# Substitutions in an antibody Fv designed against archaeal ribosomal protein uL23

A phenylalanine ends the target chain, presenting an aromatic ring at the tip of a loop. The target was uL23, an archaeal protein of the large ribosomal subunit, or possibly one domain of it. All structures and binding outcomes described here were computed, not measured.

Target sequence: MEPYEVLLYSLMTEKAVGMASSENKLTFAVSKIANKEEIATAVEKAYKVKVKGVVTQRTFKGLKKAIVKLDPQFSAEEIASRIGAF

Starting Fv: VH: QVQLQQPGAELVKPGASVKLSCKASGYTFTHFQIHWVKQRPGRGLEWIGRIFPEYEKTAYNEKFKSKATLTVDKPSSTAYMALSSLTSADSAVYYCARVSPVFYSAPVYWGQGTTLTVSS VL: QAVVTQESALTTSPGETVTLTCRSSTGAITTGNDANWVQEKPDHLFTGLIGGTDNRQPGVPARFSGSLIGDKAALTITGGQTEDEAIYFCALVTKTDVVFGGGTKLTVL

In silico complex, binder last:
């Protein structure tokens, strides 16, 4: 799957934003059919980062959510700040 | 295909308010930001602000915070920009544009623009 | 407030490579800044070419590329074509604002 088919939008909840600074994690709404490997690859390509792990879960109304932890050499907070602008 | 439809023209009097529309089609409306841009002849482009329909979250250029209000109607996939206390300086072409909130992306898709004329 | 400066006009010929630049009054443009490039063709026809300084948008021809050159953002058209005659705007994204340059009119003769 192409990255633009995998990553739908960034979640901007207070919890998701907080995890970017406290846990070096980015949170996305993702394609229901995307697996953890495809999500990690899409994030790595989109932001030129390395991913340490991916956790997925279903949310209210069936949205698939992915929490993506970045390698410590990369800053999720910095990326989250830039996504919010454009 | 992705389209952003705007009315071609609006004529209003000084001191009035106007609500400009941008109707989106061909994509999931709540997954993308809508940005608004002002163009005056010979003066280039000015960014007004953006709205992310999923959360109805806005950001504004400081110059436009008291002039513009951005809203959406999710059921109709329509974004709105209200402009208040109109003066001749508000006469311009106003565009809406779609921007991905995930990828570092330029707005590929633009509306055709609404020409606003503020005239006595 | 930042001022974004672009060449007012450039002339090129079909097949030639041309580079447009974009400079911020507040300092060097770095990877921490997002430079965007937008094309305006006649009759208010706008399209985005480059986001995030070097990220070519889907459907944009491969001859368009974005980069940093020194302290400036750059749009390079490799092997320019007559249909590339247009006005090109740079936009710099800050944390709280988007600032457009004055635009560069590219003539292809």
């Amino acid at each position: 799957m192409e990255p633009y088919e995998v990553l739908l939008y960034s979640l901007m909840t207070e919890k998701a934003v907080g995890m970017a600074s406290s846990e070096n994690k980015l949170t996305f709404a993702v394609s229901k059919i995307a697996n953890k490997e495809e999500i990690a690859t899409a994030v790595e390509k989109a932001y030129k980062v390395k991913v340490k792990g991916v956790v997925t879960q279903r949310t209210f109304k069936g949205l698939k959510k992915a929490i993506v932890k970045l390698d410590p050499q990369f800053s999720a907070e910095e990326i989250a700040s830039r996504i919010g602008a454009f | 295909q992705v389209q952003l439809q705007q009315p071609g023209a609006e004529l209003v009097k000084p001191g009035a308010s106007v609500k400009l529309s941008c109707k989106a089609s061909g994509y999931t409306f709540t997954h993308f930001q809508i940005h608004w841009v002002k163009q005056r002849p010979g003066r280039g482009l000015e960014w007004i602000g953006r709205i992310f329909p999923e959360y109805e979250k806005t950001a504004y250029n400081e110059k436009f915070k008291s002039k513009a209000t951005l809203t959406v109607d999710k059921p109709s996939s329509t974004a709105y920009m209200a402009l208040s206390s109109l003066t001749s300086a508000d006469s311009a072409v106003y565009y809406c544009a779609r921007v991905s909130p995930v990828f570092y992306s330029a707005p590929v898709y633009w509306g055709q623009g609404t020409t606003l004329t503020v005239s006595s | 407030q930042a001022v974004v400066t672009q060449e007012s006009a450039l002339t090129t010929s079909p097949g030639e490579t041309v580079t447009l630049t974009c400079r911020s009054s507040t300092g060097a443009i770095t990877t921490g800044n997002d430079a965007n490039w937008v094309q305006e063709k006649p009759d208010h026809l706008f399209t985005g070419l480059i986001g995030g300084t070097d990220n070519r948008q889907p459907g944009v021809p491969a001859r368009f590329s974005g980069s940093l050159i020194g302290d400036k953002a750059a749009l390079t058209i490799t092997g320019g074509q007559t249909e590339d005659e247009a006005i090109y705007f740079c936009a710099l994204v800050t944390k709280t604002d988007v600032v457009f340059g004055g635009g560069t009119k590219l003539t292809v003769l």

Residues are numbered sequentially along each chain, not by an antibody scheme. Initially, target Phe86 lay against both antibody chains, while target Tyr9 met all three heavy-chain CDRs. Each trial modified the best design so far, termed the reference, and was compared with it.

## 1. Light-chain Asp34 to Trp

Light-chain Asp34, in CDR-L1, grazed target Arg82. Substituting Trp gave a predicted loss. The indole rested against Arg82, but heavy-chain Tyr104 lost its packing with that residue and target Tyr47, suggesting that the new ring displaced a useful neighbour.

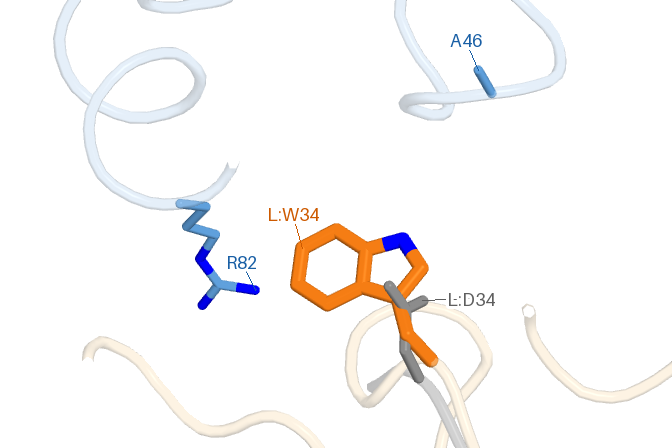
Light-chain Asp34 (gray) to Trp (orange) beside target Ala46 and Arg82 (blue), with the old binder superimposed on the new pose. Each close-up shows one of several predicted models, with close polar atoms joined by dashes; the description keeps to bonds found in a majority of the models.

## 2. Heavy-chain Val102 to Tyr

In CDR-H3, heavy-chain Val102 contacted target Leu7, Tyr9 and Phe28, and its backbone hydrogen-bonded to target Tyr47. The Tyr variant was expected to be a weaker binder. Its ring reached target Tyr4 and kept Leu7 but gave up the other interactions, probably being too large for this hydrophobic niche.

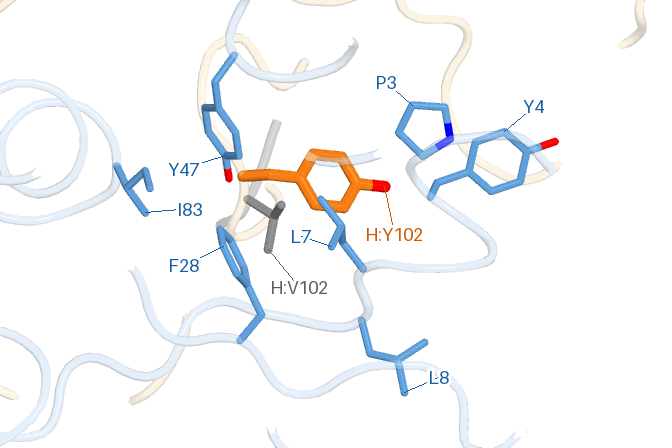
Heavy-chain Val102 to Tyr, with target Tyr4, Leu7, Phe28 and Tyr47.

## 3. Heavy-chain His31 to Ile and Tyr104 to Arg

Heavy-chain His31 (CDR-H1) lay against target Tyr9, while Tyr104 (CDR-H3) contacted target Tyr47 and hydrogen-bonded to target Arg82. Together, the substitutions produced a predicted loss. Ile31 still met Tyr9, whereas Arg104 moved to target Ala46, close to target Lys48. Repulsion between positive charges may have contributed, although the two changes were not separated.

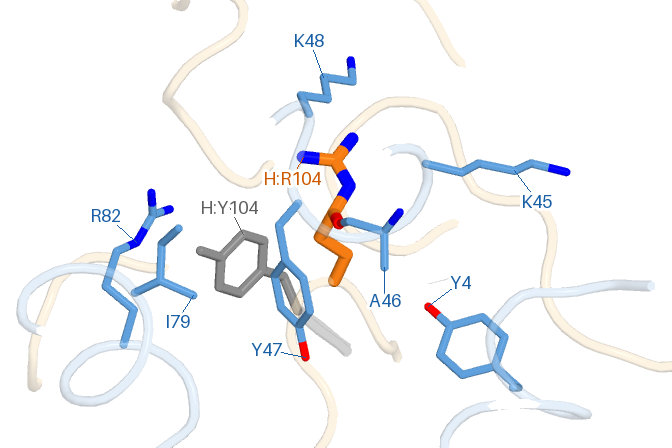
Heavy-chain Tyr104 to Arg, with target Ala46, Tyr47, Lys48 and Arg82.

## 4. Heavy-chain Glu54 to Val

Heavy-chain Glu54, in CDR-H2, both touched and hydrogen-bonded to target Tyr9. Predicted binding was essentially unchanged with Val, and the reference was retained. Val preserved only the packing, so the hydrogen bond apparently added little.

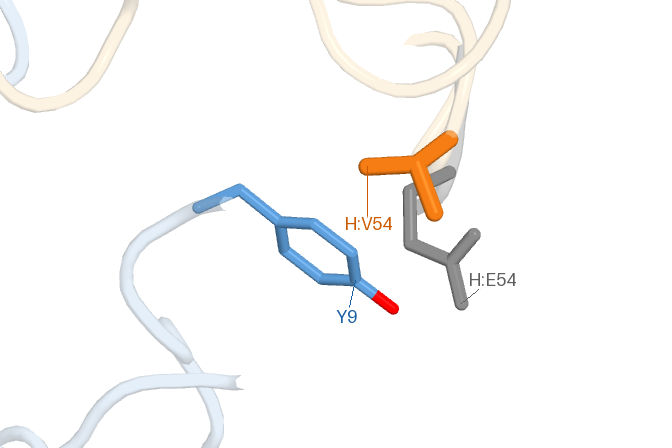
Heavy-chain Glu54 to Val beside target Tyr9.

## 5. Heavy-chain His31 to Leu

Heavy-chain His31, next to target Tyr9, was now replaced alone, by Leu. A predicted loss followed. Leu still touched Tyr9, but heavy-chain Glu54 lost its hydrogen bond and heavy-chain Val102 left target Phe28. A flat imidazole may seat this region better than a branched aliphatic group, which would also fit the Ile variant.

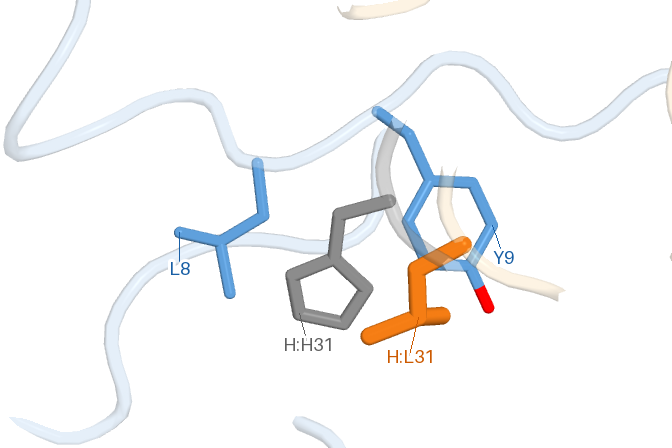
Heavy-chain His31 to Leu, with target Leu8 and Tyr9.

## 6. Heavy-chain Gln33 to Tyr

Heavy-chain Gln33, in CDR-H1, made only marginal contact with target Gly84 and Ala85. Tyr brought a predicted gain and entered the reference. Its ring spanned target Met12 and Gly84, heavy-chain Phe52 also reached Met12, and heavy-chain His35 gained Ala85 packing and a hydrogen bond to the Gly84 backbone. Filling the space between two target loops evidently outweighed losing the heavy-chain Glu54 hydrogen bond.

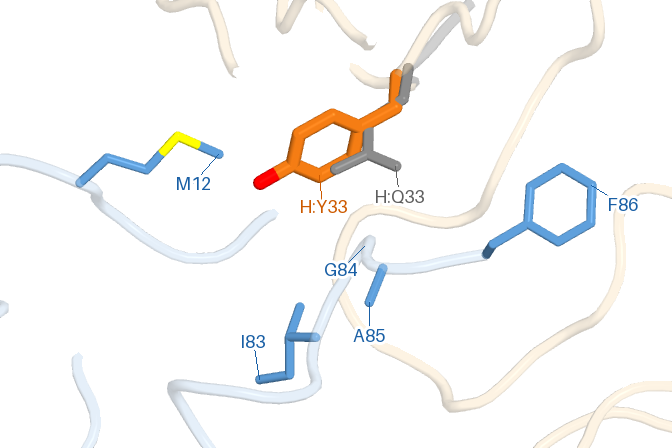
Heavy-chain Gln33 to Tyr, with target Met12, Gly84 and Ala85.

## 7. Heavy-chain Glu54 to Asp and Pro107 to Arg

Heavy-chain Glu54 rested on target Tyr9, and Pro107, in CDR-H3, on target Phe86. The double variant was expected to be a weaker binder. Asp54 restored the hydrogen bond to Tyr9, but Arg107 found no stable partner. Packing on target Met12 diminished, and the salt bridge from light-chain Asp54 to target Lys48 broke. Since heavy-chain position 54 had tolerated Val, removing the proline was the likelier, though unproven, cause.

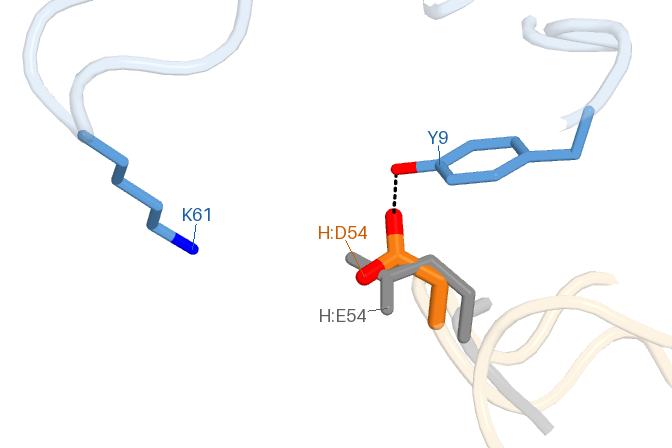
Heavy-chain Glu54 to Asp, with target Tyr9 and Lys61.

## 8. Heavy-chain Tyr104 to Phe

In the reference, heavy-chain Tyr104 lay against target Tyr47 and Arg82, no longer hydrogen-bonding to the latter. Removing its hydroxyl yielded a predicted gain, and Phe was carried forward. The ring kept both partners and added target Ile79 and Ile83, probably because a wholly nonpolar side chain could settle further into this greasy patch.

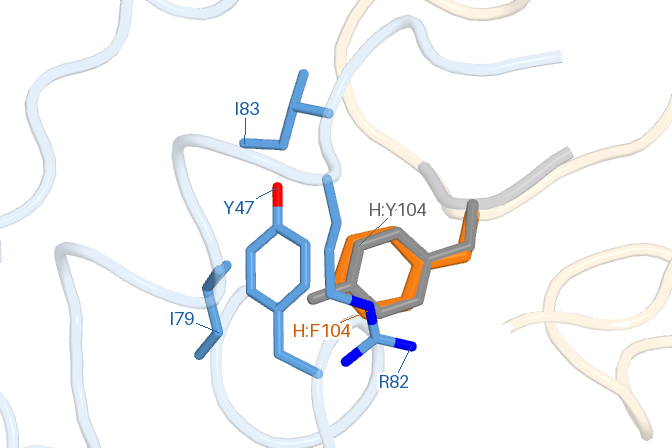
Heavy-chain Tyr104 to Phe among target Tyr47, Ile79, Arg82 and Ile83.

## 9. Heavy-chain Phe103 to Val and light-chain Gln57 to Ser

Heavy-chain Phe103 (CDR-H3) covered target Pro3, Tyr4 and Ala46, whereas light-chain Gln57, by CDR-L2, had no persistent target contact. With both substitutions, the design was expected to be a stronger binder and became the reference. Val103 merely brushed Pro3, and Ser57 stayed clear of the target. The contacts did not explain the improvement, and neither change could be credited individually.

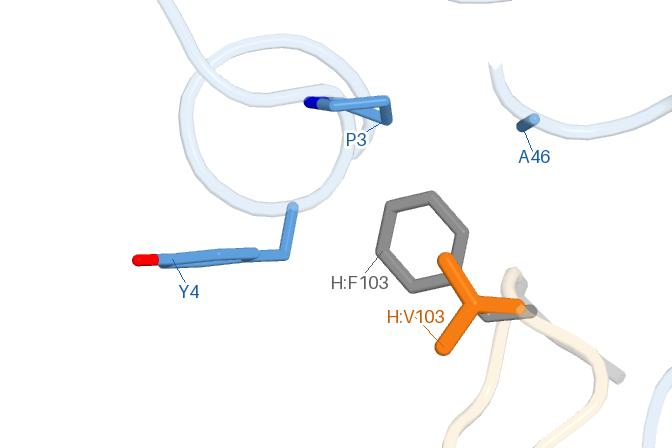
Heavy-chain Phe103 to Val, with target Pro3, Tyr4 and Ala46.

## 10. Heavy-chain Tyr55 to Gln and light-chain Lys95 to Ser

Heavy-chain Tyr55 (CDR-H2) lay across target Tyr9, Leu11 and Met12, and light-chain Lys95 (CDR-L3) touched target Ser81. The outcome was a predicted loss. Gln55 retained only Met12, from which heavy-chain Tyr33, Phe52 and Lys57 withdrew, while Ser95 scarcely reached Ser81. Reduced coverage at either site may have been responsible.

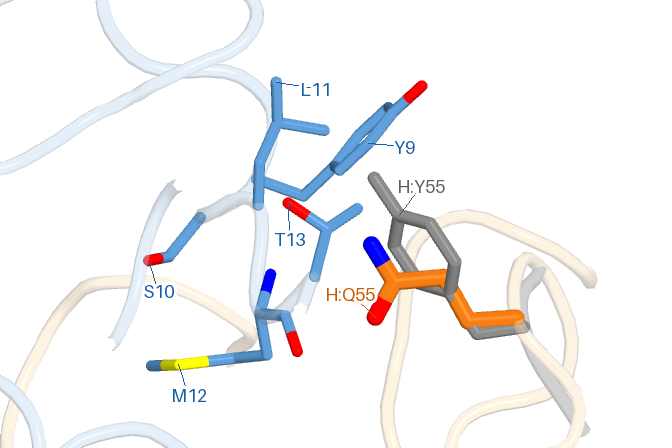
Heavy-chain Tyr55 to Gln, with target Tyr9, Leu11 and Met12.

## 11. Heavy-chain His35 to Gly

Heavy-chain His35, in CDR-H1, hydrogen-bonded to the target Gly84 backbone and contacted target Ala85 and Phe86. Deleting its side chain caused a predicted loss. Gly made no lasting contact, and light-chain Asn36 lost its hydrogen bond to the Phe86 backbone. Heavy-chain Trp47 and Arg50 picked up the target's tail, suggesting that it had shifted into a less favourable position.

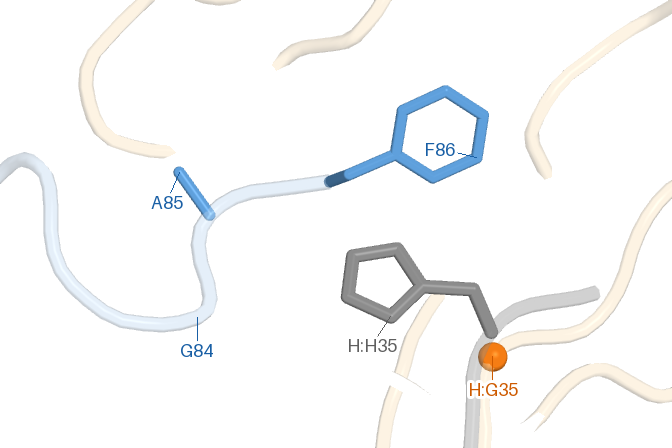
Heavy-chain His35 to Gly, with target Gly84, Ala85 and Phe86.

## 12. Heavy-chain His35 to Ile

The same heavy-chain histidine, bordering target Gly84, Ala85 and Phe86, was next changed to Ile. This variant was expected to be a weaker binder. Ile touched Phe86 but could not bond to Gly84, and the light-chain Asn36 hydrogen bond again disappeared. Although other backbone bonds formed, both replacements implied that the histidine's shape and polarity positioned the tail.

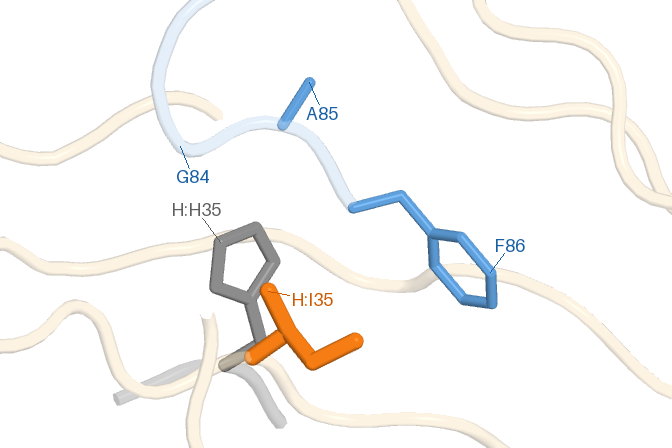
Heavy-chain His35 to Ile, with target Gly84, Ala85 and Phe86.

## 13. Heavy-chain Phe104 to Pro and light-chain Asn33 to Glu

Heavy-chain Phe104 contacted target Tyr47, Arg82 and Ile83, while light-chain Asn33 (CDR-L1) had no regular partner. Combining these substitutions led to a predicted loss. Pro104 only skimmed target Ala46, and Glu33 approached Arg82 without forming a salt bridge. Vacating the hydrophobic patch was a plausible cause, though its effect was not isolated.

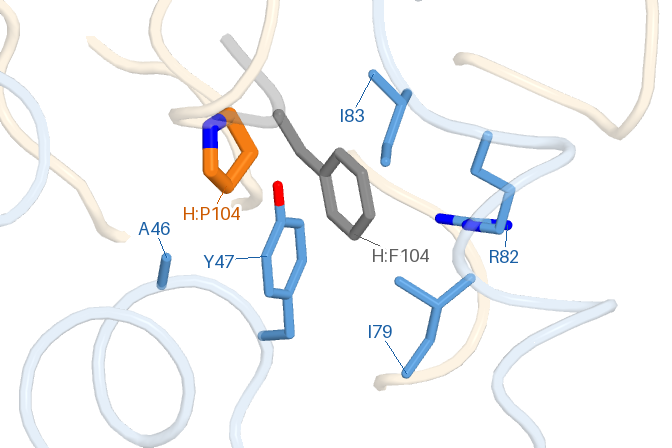
Heavy-chain Phe104 to Pro, with target Ala46, Tyr47, Arg82 and Ile83.

## 14. Heavy-chain Tyr55 to Asn and Val102 to Ile

Heavy-chain Tyr55 covered target Tyr9, Leu11 and Met12, and Val102 sat among target Leu7, Tyr9 and Phe28. The pair left predicted binding about level, so the reference stood. Asn55 hardly reached Met12, which also lost other packing partners but gained a backbone hydrogen bond from heavy-chain Lys57. Ile102 kept all of valine's interactions and added target Leu8. The changes may have offset each other, or each may have mattered little.

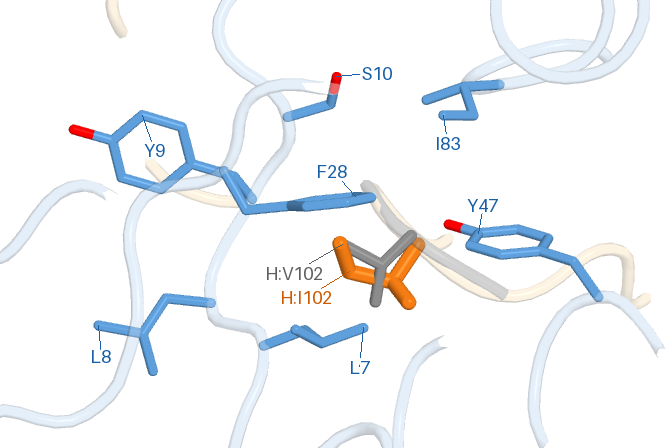
Heavy-chain Val102 to Ile, with target Leu7, Leu8, Tyr9, Phe28 and Tyr47.

## 15. Heavy-chain Pro107 to Ile

Heavy-chain Pro107, which bordered target Phe86, was changed alone to Ile. The predicted loss was large. Like Arg before it, Ile did not engage the target. Heavy-chain His35 lost target Gly84 and Ala85, and heavy-chain Tyr33 left target Met12. Proline's rigid ring probably shaped CDR-H3 around Phe86 in a way that hydrophobicity could not replace.

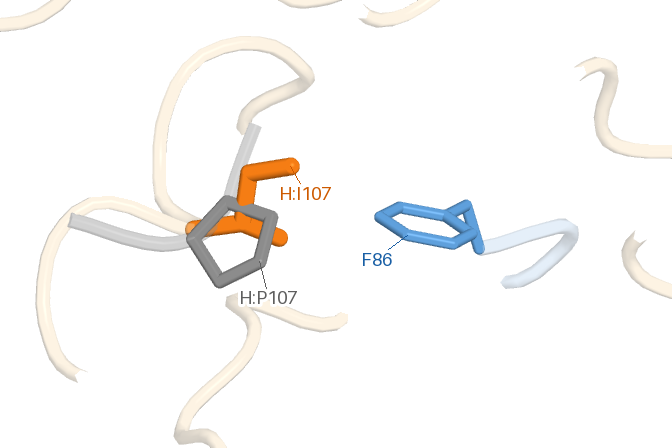
Heavy-chain Pro107 to Ile beside target Phe86, with the old binder superimposed on the new pose.

## 16. Heavy-chain Tyr55 to Trp and Val99 to Gln

Heavy-chain Tyr55 met target Tyr9, Leu11 and Met12, and Val99 (CDR-H3) touched target Gly84. This combination was expected to be a much weaker binder. Trp55 kept the same partners, and Gln99 added packing on target Phe86 and a hydrogen bond to its backbone. However, heavy-chain His35 lost Gly84 and Ala85, and heavy-chain Tyr33 lost Met12. Either larger side chain may have crowded the site.

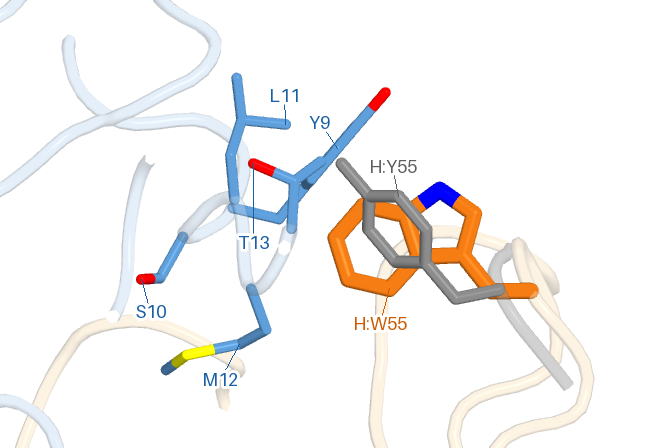
Heavy-chain Tyr55 to Trp, with target Tyr9, Leu11 and Met12.

## The final design and the requirements of the site

The best design came from trial 9 and carried heavy-chain Gln33 to Tyr, Phe103 to Val and Tyr104 to Phe, with light-chain Gln57 to Ser. It had a confidently modelled interface and was expected to be a much stronger binder than the starting Fv.

Final Fv: VH: QVQLQQPGAELVKPGASVKLSCKASGYTFTHFYIHWVKQRPGRGLEWIGRIFPEYEKTAYNEKFKSKATLTVDKPSSTAYMALSSLTSADSAVYYCARVSPVVFSAPVYWGQGTTLTVSS VL: QAVVTQESALTTSPGETVTLTCRSSTGAITTGNDANWVQEKPDHLFTGLIGGTDNRSPGVPARFSGSLIGDKAALTITGGQTEDEAIYFCALVTKTDVVFGGGTKLTVL

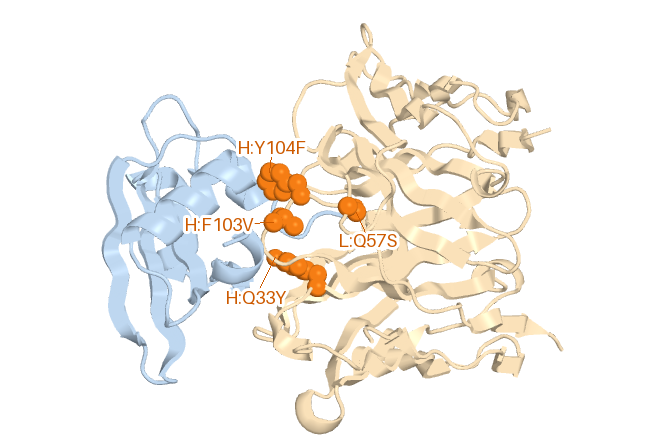
The final complex, with the target in pale blue, the binder in pale orange and side chains differing from the start as orange spheres.

The predictions favoured enclosing target Phe86 in a largely hydrophobic pocket between the two chains, with heavy-chain Pro107 at its wall and heavy-chain His35 and light-chain Asn36 hydrogen-bonding to the tail's backbone. They also favoured Tyr at heavy-chain position 33, bridging target Met12 and Gly84, and Phe at 104, against target Tyr47, Arg82 and Ile83. Around target Tyr9, they preferred His at heavy-chain 31 and a compact aliphatic residue at 102, whereas heavy-chain 54 needed no hydrogen bond and 103 no aromatic ring.

The changes to avoid, on these predictions, were replacing heavy-chain His35 or Pro107, adding bulky rings at heavy-chain 102 or light-chain 34 and, less certainly, placing positive charge near target Lys48. New contacts were a poor bargain when they unsettled the target's tail.